# Side-chain swaps in a nanobody against the anti-sigma F factor antagonist

The target is the anti-sigma F factor antagonist from Eubacteriales.

Target sequence: MKIECKKINRTLLVKLYGEIDHHYTEDIRDKIDREFNKQGCNNIILDFEDVGFMDSSGIGMIIGRYKIAQEKGGKACAFGLKDNAKRIFDMSGLNKLIACFQTKEEAINSI

Starting nanobody, numbered sequentially along the chain: QVQLVESGGGLVQPGRSLRLSCAASGYDVGFVEHAWYRQAPGKQRELVASITAGGSTNYADSVKGRFTISRDNGKNTVYLQMNSLKPEDTAVYYCNVPDGIYWGQGTQVTVSS

In silico complex, binder last:
């Protein structure tokens, strides 16, 4: 499990790798929150292109990141969700709150 | 928007029961772990009970056999049934999504003669 953060203007771009489950969710959450605050961002883009699996802990993590962006008056969106990750994202109802795109460019342009 | 709203607290005598509710909006409760925490004055917030997306439950030793966490997916609500209440259960009770560190405003429970 690996995570990379980049700042693009006031947007934190977060790339996630591998499987998102209870073993890694706390560390992922803490790193995103530290970088979001440190970099002075108000928007978050989550890159799921290299995520092969996600369970309910991943959904909980996304909910929290949506809330943090909302508290700054910003937006949260995602791209690259596929297979199981897309299915659980949609079934959880998050697709009604968080726009999901196919490409990085689409996600960046939406912000 | 995402919200968690706690309700059901109050003042009760020892030995009585209360049911706390945590109404969620913005996502379906059945796909996310939820937990109840409590904080007494001057104390740190402590875990009381949790329920996983799969329905597995966990309880603090101090409440086992007296408290039950449950959920109703149709109402998008998580519950904490508190039986045989004791003065030491007095606290503000918070509903939380542990994986997201997202807290509600809390509901006060006071157990007193």
């Amino acid at each position: 499990m690996k995570i990379e953060c980049k700042k693009i203007n006031r947007t934190l771009l977060v790339k996630l790798y591998g499987e998102i489950d209870h073993h890694y969710t706390e560390d992922i959450r803490d790193k995103i929150d530290r970088e979001f605050n440190k970099q002075g961002c108000n928007n978050i883009i989550l890159d799921f292109e290299d995520v092969g699996f996600m369970d309910s802990s991943g959904i909980g993590m996304i909910i929290g990141r949506y809330k943090i962006a909302q508290e700054k008056g910003g937006k949260a969106c995602a791209f690259g969700l596929k297979d199981n990750a897309k299915r659980i994202f949609d079934m959880s109802g998050l697709n009604k709150l968080i726009a999901c795109f196919q490409t990085k460019e689409e996600a960046i342009n939406s912000i | 928007q995402v919200q968690l709203v706690e309700s059901g607290g109050g003042l009760v005598q020892p030995g009585r029961s209360l049911r706390l509710s945590c109404a969620a909006s913005g996502y379906d409760v059945g796909f996310v772990e939820h937990a109840w925490y409590r904080q007494a004055p001057g104390k740190q917030r402590e875990l009381v009970a949790s329920i996983t997306a799969g329905g597995s439950t966990n309880y603090a030793d101090s409440v086992k056999g007296r408290f039950t966490i449950s959920r109703d997916n149709g109402k998008n609500t998580v519950y904490l049934q508190m039986n045989s209440l004791k003065p030491e259960d007095t606290a503000v009770y918070y509903c939380n999504v542990p994986d997201g560190i997202y807290w509600g405003q809390g509901t006060q429970v006071t157990v007193s003669s």

All structures and binding changes here are computed predictions, not laboratory measurements.

## 1. G100Q

The binder's G100, in the CDR3 loop, makes a backbone hydrogen bond to target R65. What happens when it becomes glutamine?

The result is a predicted loss, so the starting design remains the current lead. The mutant cannot be placed reliably on the target, which leaves its contacts unknown. Glycine has no side chain, and there may be little room for one against the target's helix.

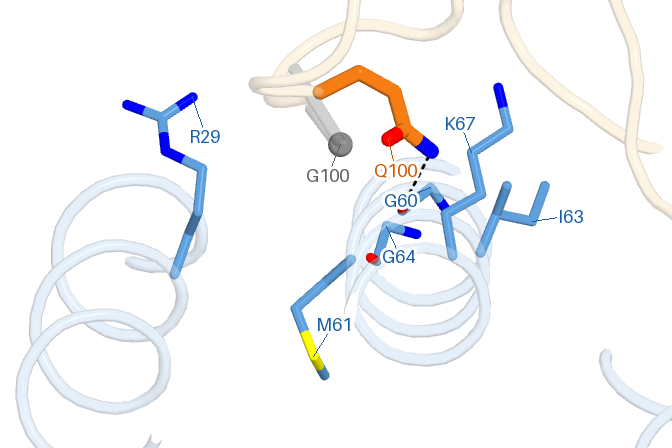
G100Q near target R29, G60 and G64, with the old side chain in gray, the new one in orange and target residues in blue. In every panel, a dashed line is a polar contact in that particular model; the text follows the consensus of the predictions, so the two can differ.

## 2. V32L

In CDR1, the binder's V32 rests against target I59. How does leucine fare in its place?

This mutant is expected to be a weaker binder, and its position on the target is uncertain. Both residues are hydrophobic, so shape is the likelier issue: compact valine may fit beside I59 where the longer leucine does not.

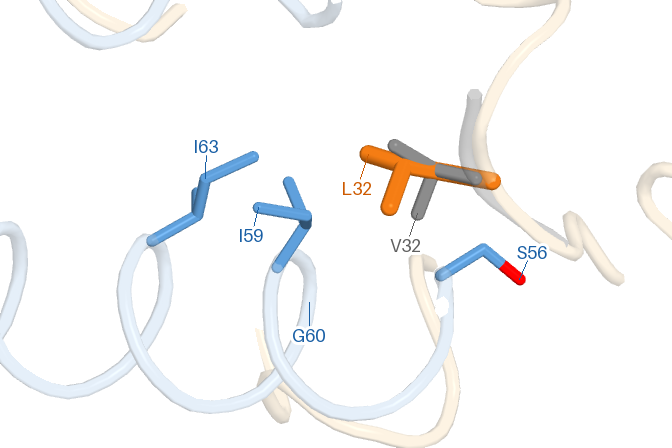
V32L beside target S56, I59, G60 and I63.

## 3. G100L

What if the binder's G100, with its backbone bond to target R65, takes a nonpolar leucine?

A loss is predicted, and no dependable complex emerges. Polar glutamine and nonpolar leucine both fall short, which suggests a problem of space or backbone shape more than polarity.

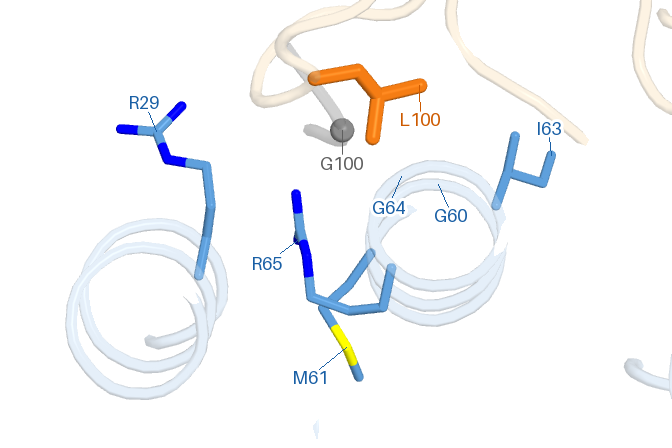
G100L with target G60, M61, G64 and R65.

## 4. G100D

The binder's G100 hydrogen-bonds to a positively charged residue, target R65. What does a negative aspartate do here?

It gives a predicted loss, with no clear binding arrangement. Any attraction to the arginine apparently fails to make up for giving up glycine.

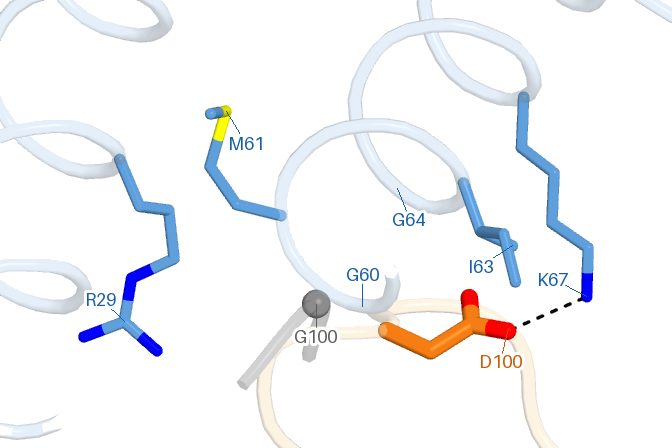
G100D among target R29, G60, G64 and K67.

## 5. D99K

The binder's D99, in CDR3, touches target T25, S57 and G60 and makes a backbone hydrogen bond to R29. What follows when lysine reverses its charge?

The mutant is expected to bind more weakly than the current lead. Its contacts cannot be assigned, but one possibility is that the new positive charge sits poorly near target R29.

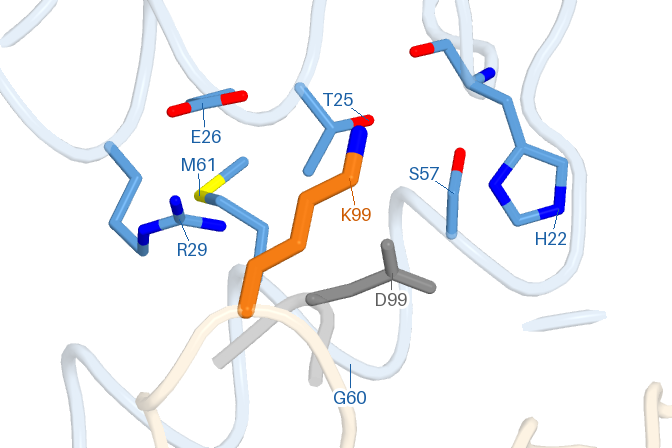
D99K laid onto the earlier design's pose, near target T25, E26, R29 and S57.

## 6. P98L

Next door, the binder's P98 also makes a backbone hydrogen bond to target R29. How does the loop respond to leucine?

The swap brings a predicted loss and leaves the complex poorly defined. Proline restricts the backbone, so it may hold CDR3 in a shape that meets the target well.

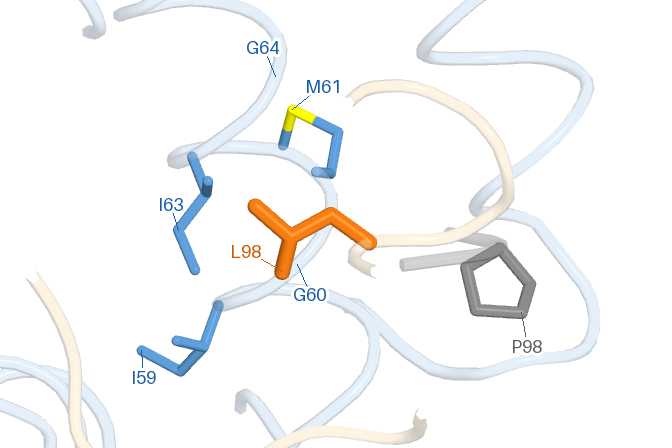
P98L overlaid on the earlier pose, with target I59, G60, M61 and I63.

## 7. Y27T

The binder's Y27, in CDR1, lies against target I63. What comes of exchanging its ring for a small threonine?

A weaker binder is expected, with no trustworthy placement on the target. Threonine probably lacks the reach and surface to cover the hydrophobic I63 as tyrosine does.

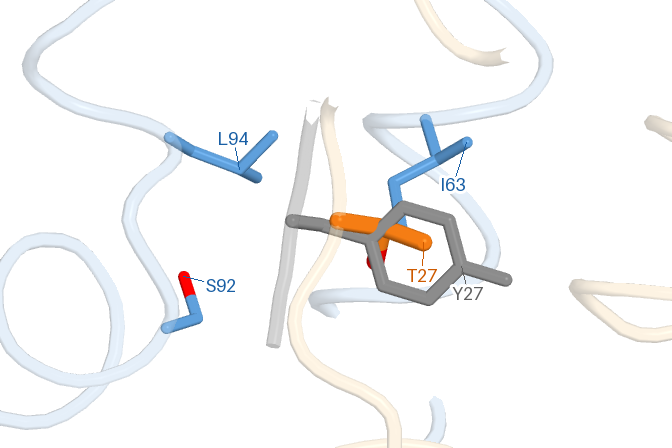
Y27T set onto the earlier pose, beside target I63, S92 and L94.

## 8. D99G

What if glycine replaces the binder's D99, which meets target T25, S57 and G60 and has a backbone bond to R29?

This is a predicted loss, and the mutant finds no convincing fit. Removing the side chain probably costs packing, and glycine may also loosen the loop.

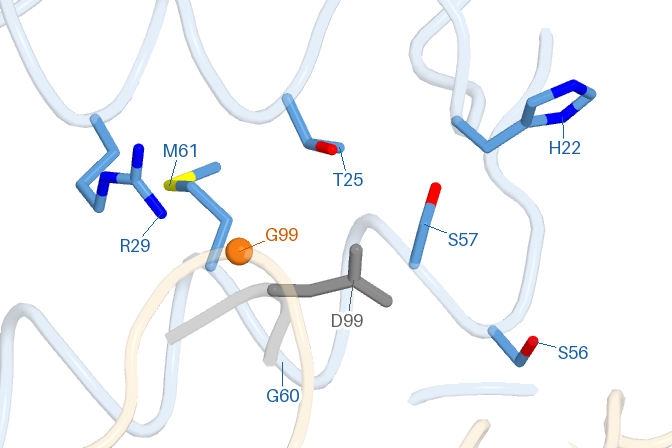
D99G with target T25, R29, S57 and G60.

## 9. G100Y

How does an aromatic tyrosine do in place of the binder's G100, the backbone partner of target R65?

The mutant is expected to be a weaker binder, and its contacts are unresolved. A large ring would plausibly push CDR3 away from a helix that glycine can approach closely.

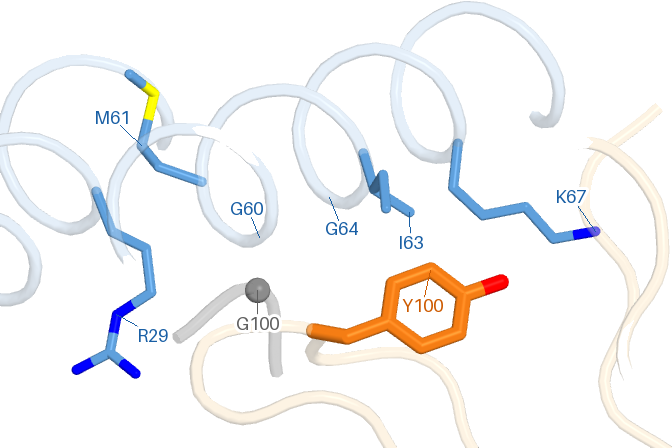
G100Y near target G60, I63, G64 and K67.

## 10. F31D

The binder's F31, in CDR1, sits against target M91 and S92. What is the effect of aspartate there?

The effect is a predicted loss, so the starting design is still the current lead. No reliable complex is available to inspect, but a short, charged side chain is probably a poor substitute for a ring lying against methionine.

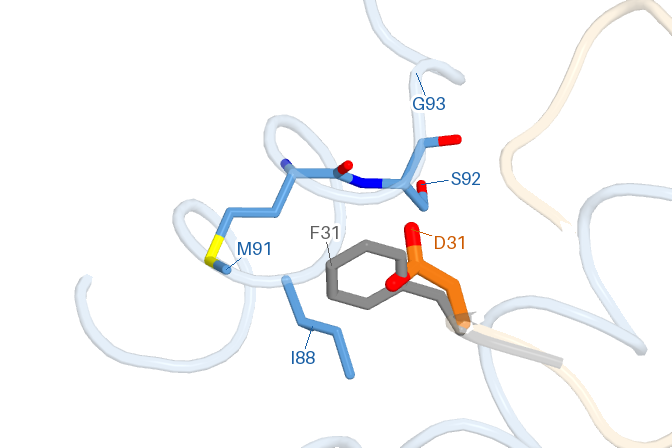
F31D superimposed on the earlier pose, with target I88, M91, S92 and G93.

## 11. Y102W

At the end of CDR3, the binder's Y102 leans on target K67. What changes with the larger ring of tryptophan?

This swap gives a predicted gain, and the mutant becomes the current lead. W102 keeps the contact with K67 and also reaches target I63. Elsewhere, the binder's framework residue V2 picks up target L97, while binder D99 loses touch with T25. The broader ring likely covers more of the nonpolar surface formed by I63 and the carbon chain of K67.

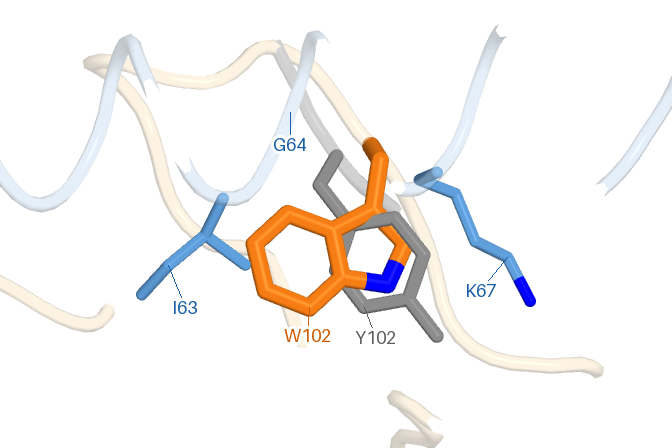
Y102W beside target I63, G64 and K67.

## 12. I101D

In the lead that now carries W102, the binder's I101 in CDR3 rests on target R29. What happens when it becomes aspartate?

The mutant is expected to be a stronger binder, and D101 joins W102 in the current lead. D101 still touches R29, while a backbone hydrogen bond between binder V2 and target K67 is lost. These contacts alone do not explain the gain. A negative side chain may suit the positive arginine better than isoleucine does, although no salt bridge is seen.

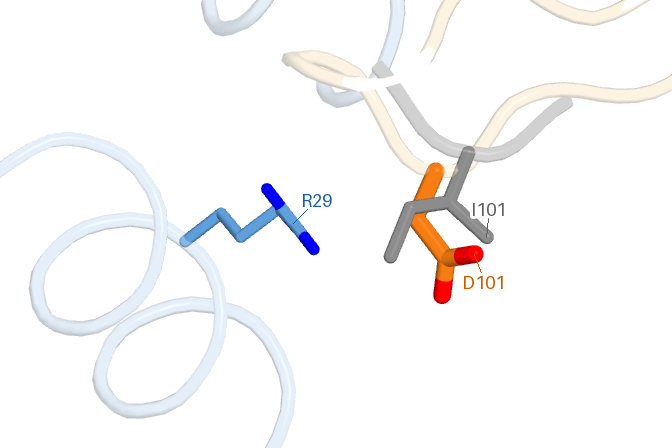
I101D next to target R29.

## 13. D99G

With D101 and W102 in place, the binder's D99 touches target S57 and G60 and keeps its backbone bond to R29. How does glycine fare in this setting?

The predicted loss is large, and the binding arrangement becomes uncertain. As in the starting design, position 99 seems to need a side chain, whether for packing or for restraining the loop.

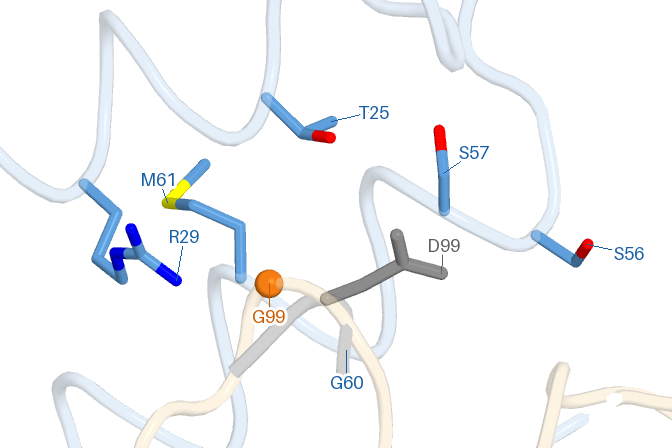
D99G among target R29, S56, S57 and G60.

## 14. G100L

The binder's G100 still bonds through its backbone to target R65. What does leucine do here in the current lead?

A much weaker binder is expected, with no settled position on the target. The neighbouring swaps apparently do nothing to ease the requirement for glycine.

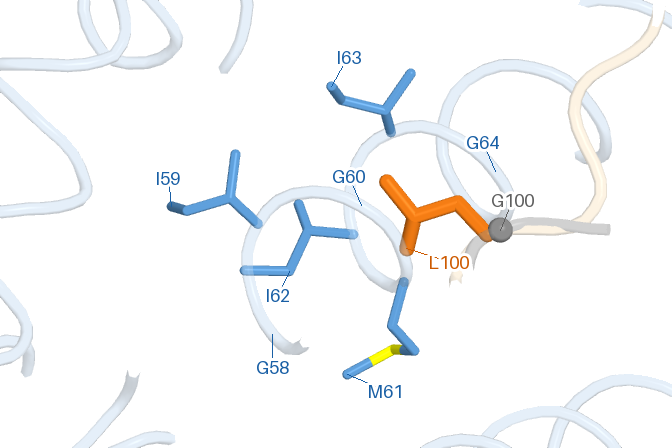
G100L laid onto the earlier pose, along target residues G58 to G64.

## 15. W102G

The binder's W102 spans target I63 and K67. What if glycine takes its place?

This brings a large predicted loss, and the mutant cannot be positioned with confidence. Tryptophan does better than tyrosine and far better than glycine, consistent with ring surface helping to anchor this end of CDR3.

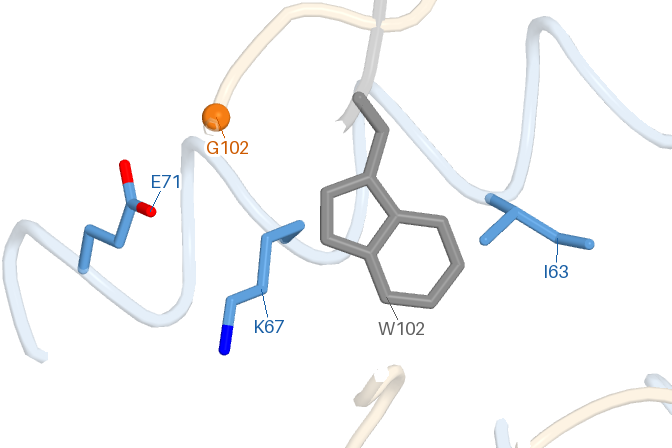
W102G overlaid on the earlier pose, with target I63, K67 and E71.

## 16. D99Y

What does tyrosine do in place of the binder's D99, which contacts target S57 and G60 and has a backbone bond to R29?

It produces a predicted gain, and the current lead now carries Y99, D101 and W102. Y99 touches target H22, T25, E26 and S57, giving up the G60 contact and the bond to R29. Binder V97 now meets G60 instead.

The ring's wider reach probably outweighs what is lost, and removing a negative charge near target E26 may help too. Length alone seems insufficient, since lysine here is a predicted loss in the starting design.

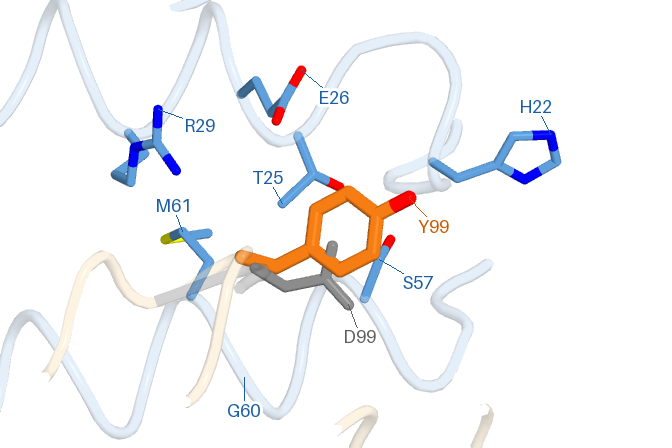
D99Y with target H22, T25, E26, R29 and S57.

## 17. G100F

Beside the new Y99, the binder's G100 retains its backbone bond to target R65. How does phenylalanine fare there?

The mutant is expected to be a far weaker binder, and no credible complex emerges. Polar, charged, aliphatic and aromatic replacements all do worse than glycine, pointing to a tight space or a backbone turn that other residues adopt poorly.

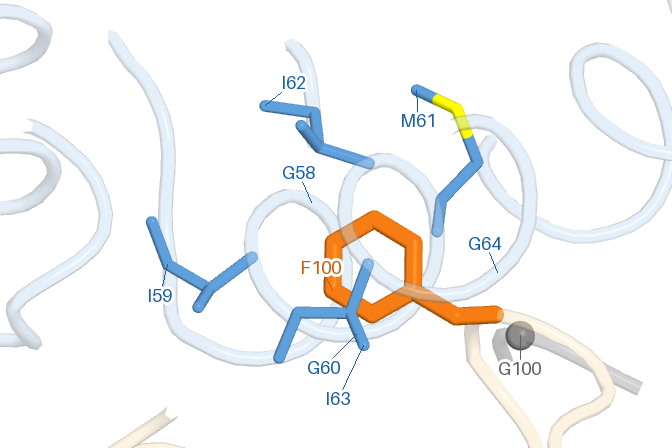
G100F set onto the earlier pose, along target residues G58 to G64.

## 18. D101T

The binder's D101 touches target R29 but also lies close to the like-charged target D33. What follows from a neutral threonine?

A large loss is predicted. T101 still touches R29, but the surrounding interface shifts. The backbone bonds from binder P98 to target R29 and from binder G100 to target R65 disappear, as does the contact of binder V2 with L97. In exchange, V2 gains a backbone bond to target K67, binder V32 reaches I63, and binder W102 meets G64.

The new contacts apparently do not compensate. Aspartate may help seat CDR3 against the target's arginines, a benefit that would outweigh any repulsion from D33.

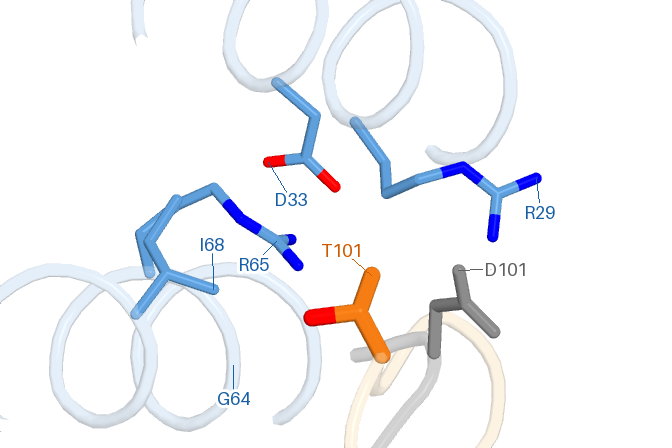
D101T near target R29, D33, G64 and R65.

## 19. F31Q

What happens when the binder's F31, lying against target M91 and S92, becomes an uncharged but polar glutamine?

The swap is a predicted loss, so the current lead keeps F31. Q31 touches the same target residues, so the identity of the contacts does not explain the result. Together with F31D, it suggests that the surface around M91 prefers a hydrophobic ring to a polar group.

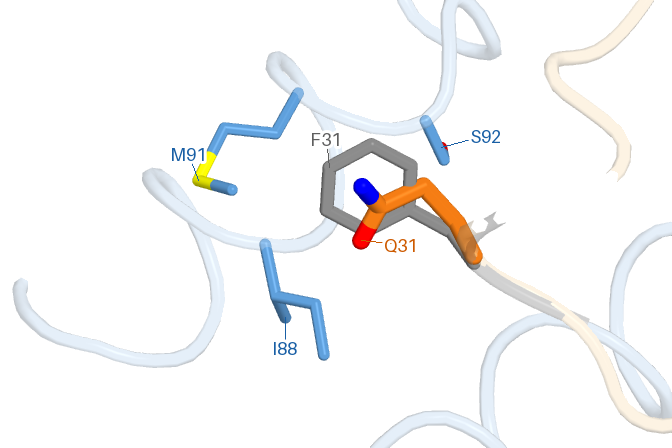
F31Q beside target I88, M91 and S92.

## Which design comes out best?

The best design carries D99Y, I101D and Y102W, all in CDR3. It is expected to be a much stronger binder than the starting nanobody, although its interface is predicted with only moderate confidence.

Final sequence: QVQLVESGGGLVQPGRSLRLSCAASGYDVGFVEHAWYRQAPGKQRELVASITAGGSTNYADSVKGRFTISRDNGKNTVYLQMNSLKPEDTAVYYCNVPYGDWWGQGTQVTVSS

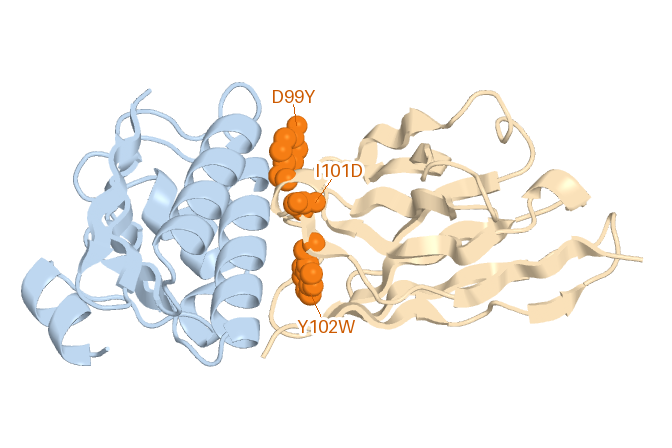
The whole final complex, with the target in pale blue, the binder in pale orange and the side chains changed by D99Y, I101D and Y102W as orange spheres.

## What does this target want from a binder?

The predictions favor a CDR3 that lies close to the target's helices, with aromatic rings where they can reach more surface. Tyrosine at binder position 99 extends to target H22, T25, E26 and S57, and tryptophan at 102 covers I63 and K67. At 101, beside target R29, aspartate is preferred to isoleucine or threonine despite the nearby D33. Binder P98 and G100 supply backbone hydrogen bonds to R29 and R65, respectively, and probably set the loop's shape.

In CDR1, the predictions favor keeping the hydrophobic contacts: binder Y27 on target I63, F31 on M91 and S92, and the compact V32 on I59. Binder D28 also bonds to the backbone of target S92, while binder Q1 meets Y66, V2 meets I63, Y66, K67 and L97, and V97 meets G60, but no swap tests these positions.

The changes to avoid, as far as the predictions go, are adding a side chain at binder position 100, stripping 99 or 102 down to glycine, placing lysine at 99 or threonine at 101, putting leucine at 32 or 98, and trading the CDR1 rings for smaller polar residues.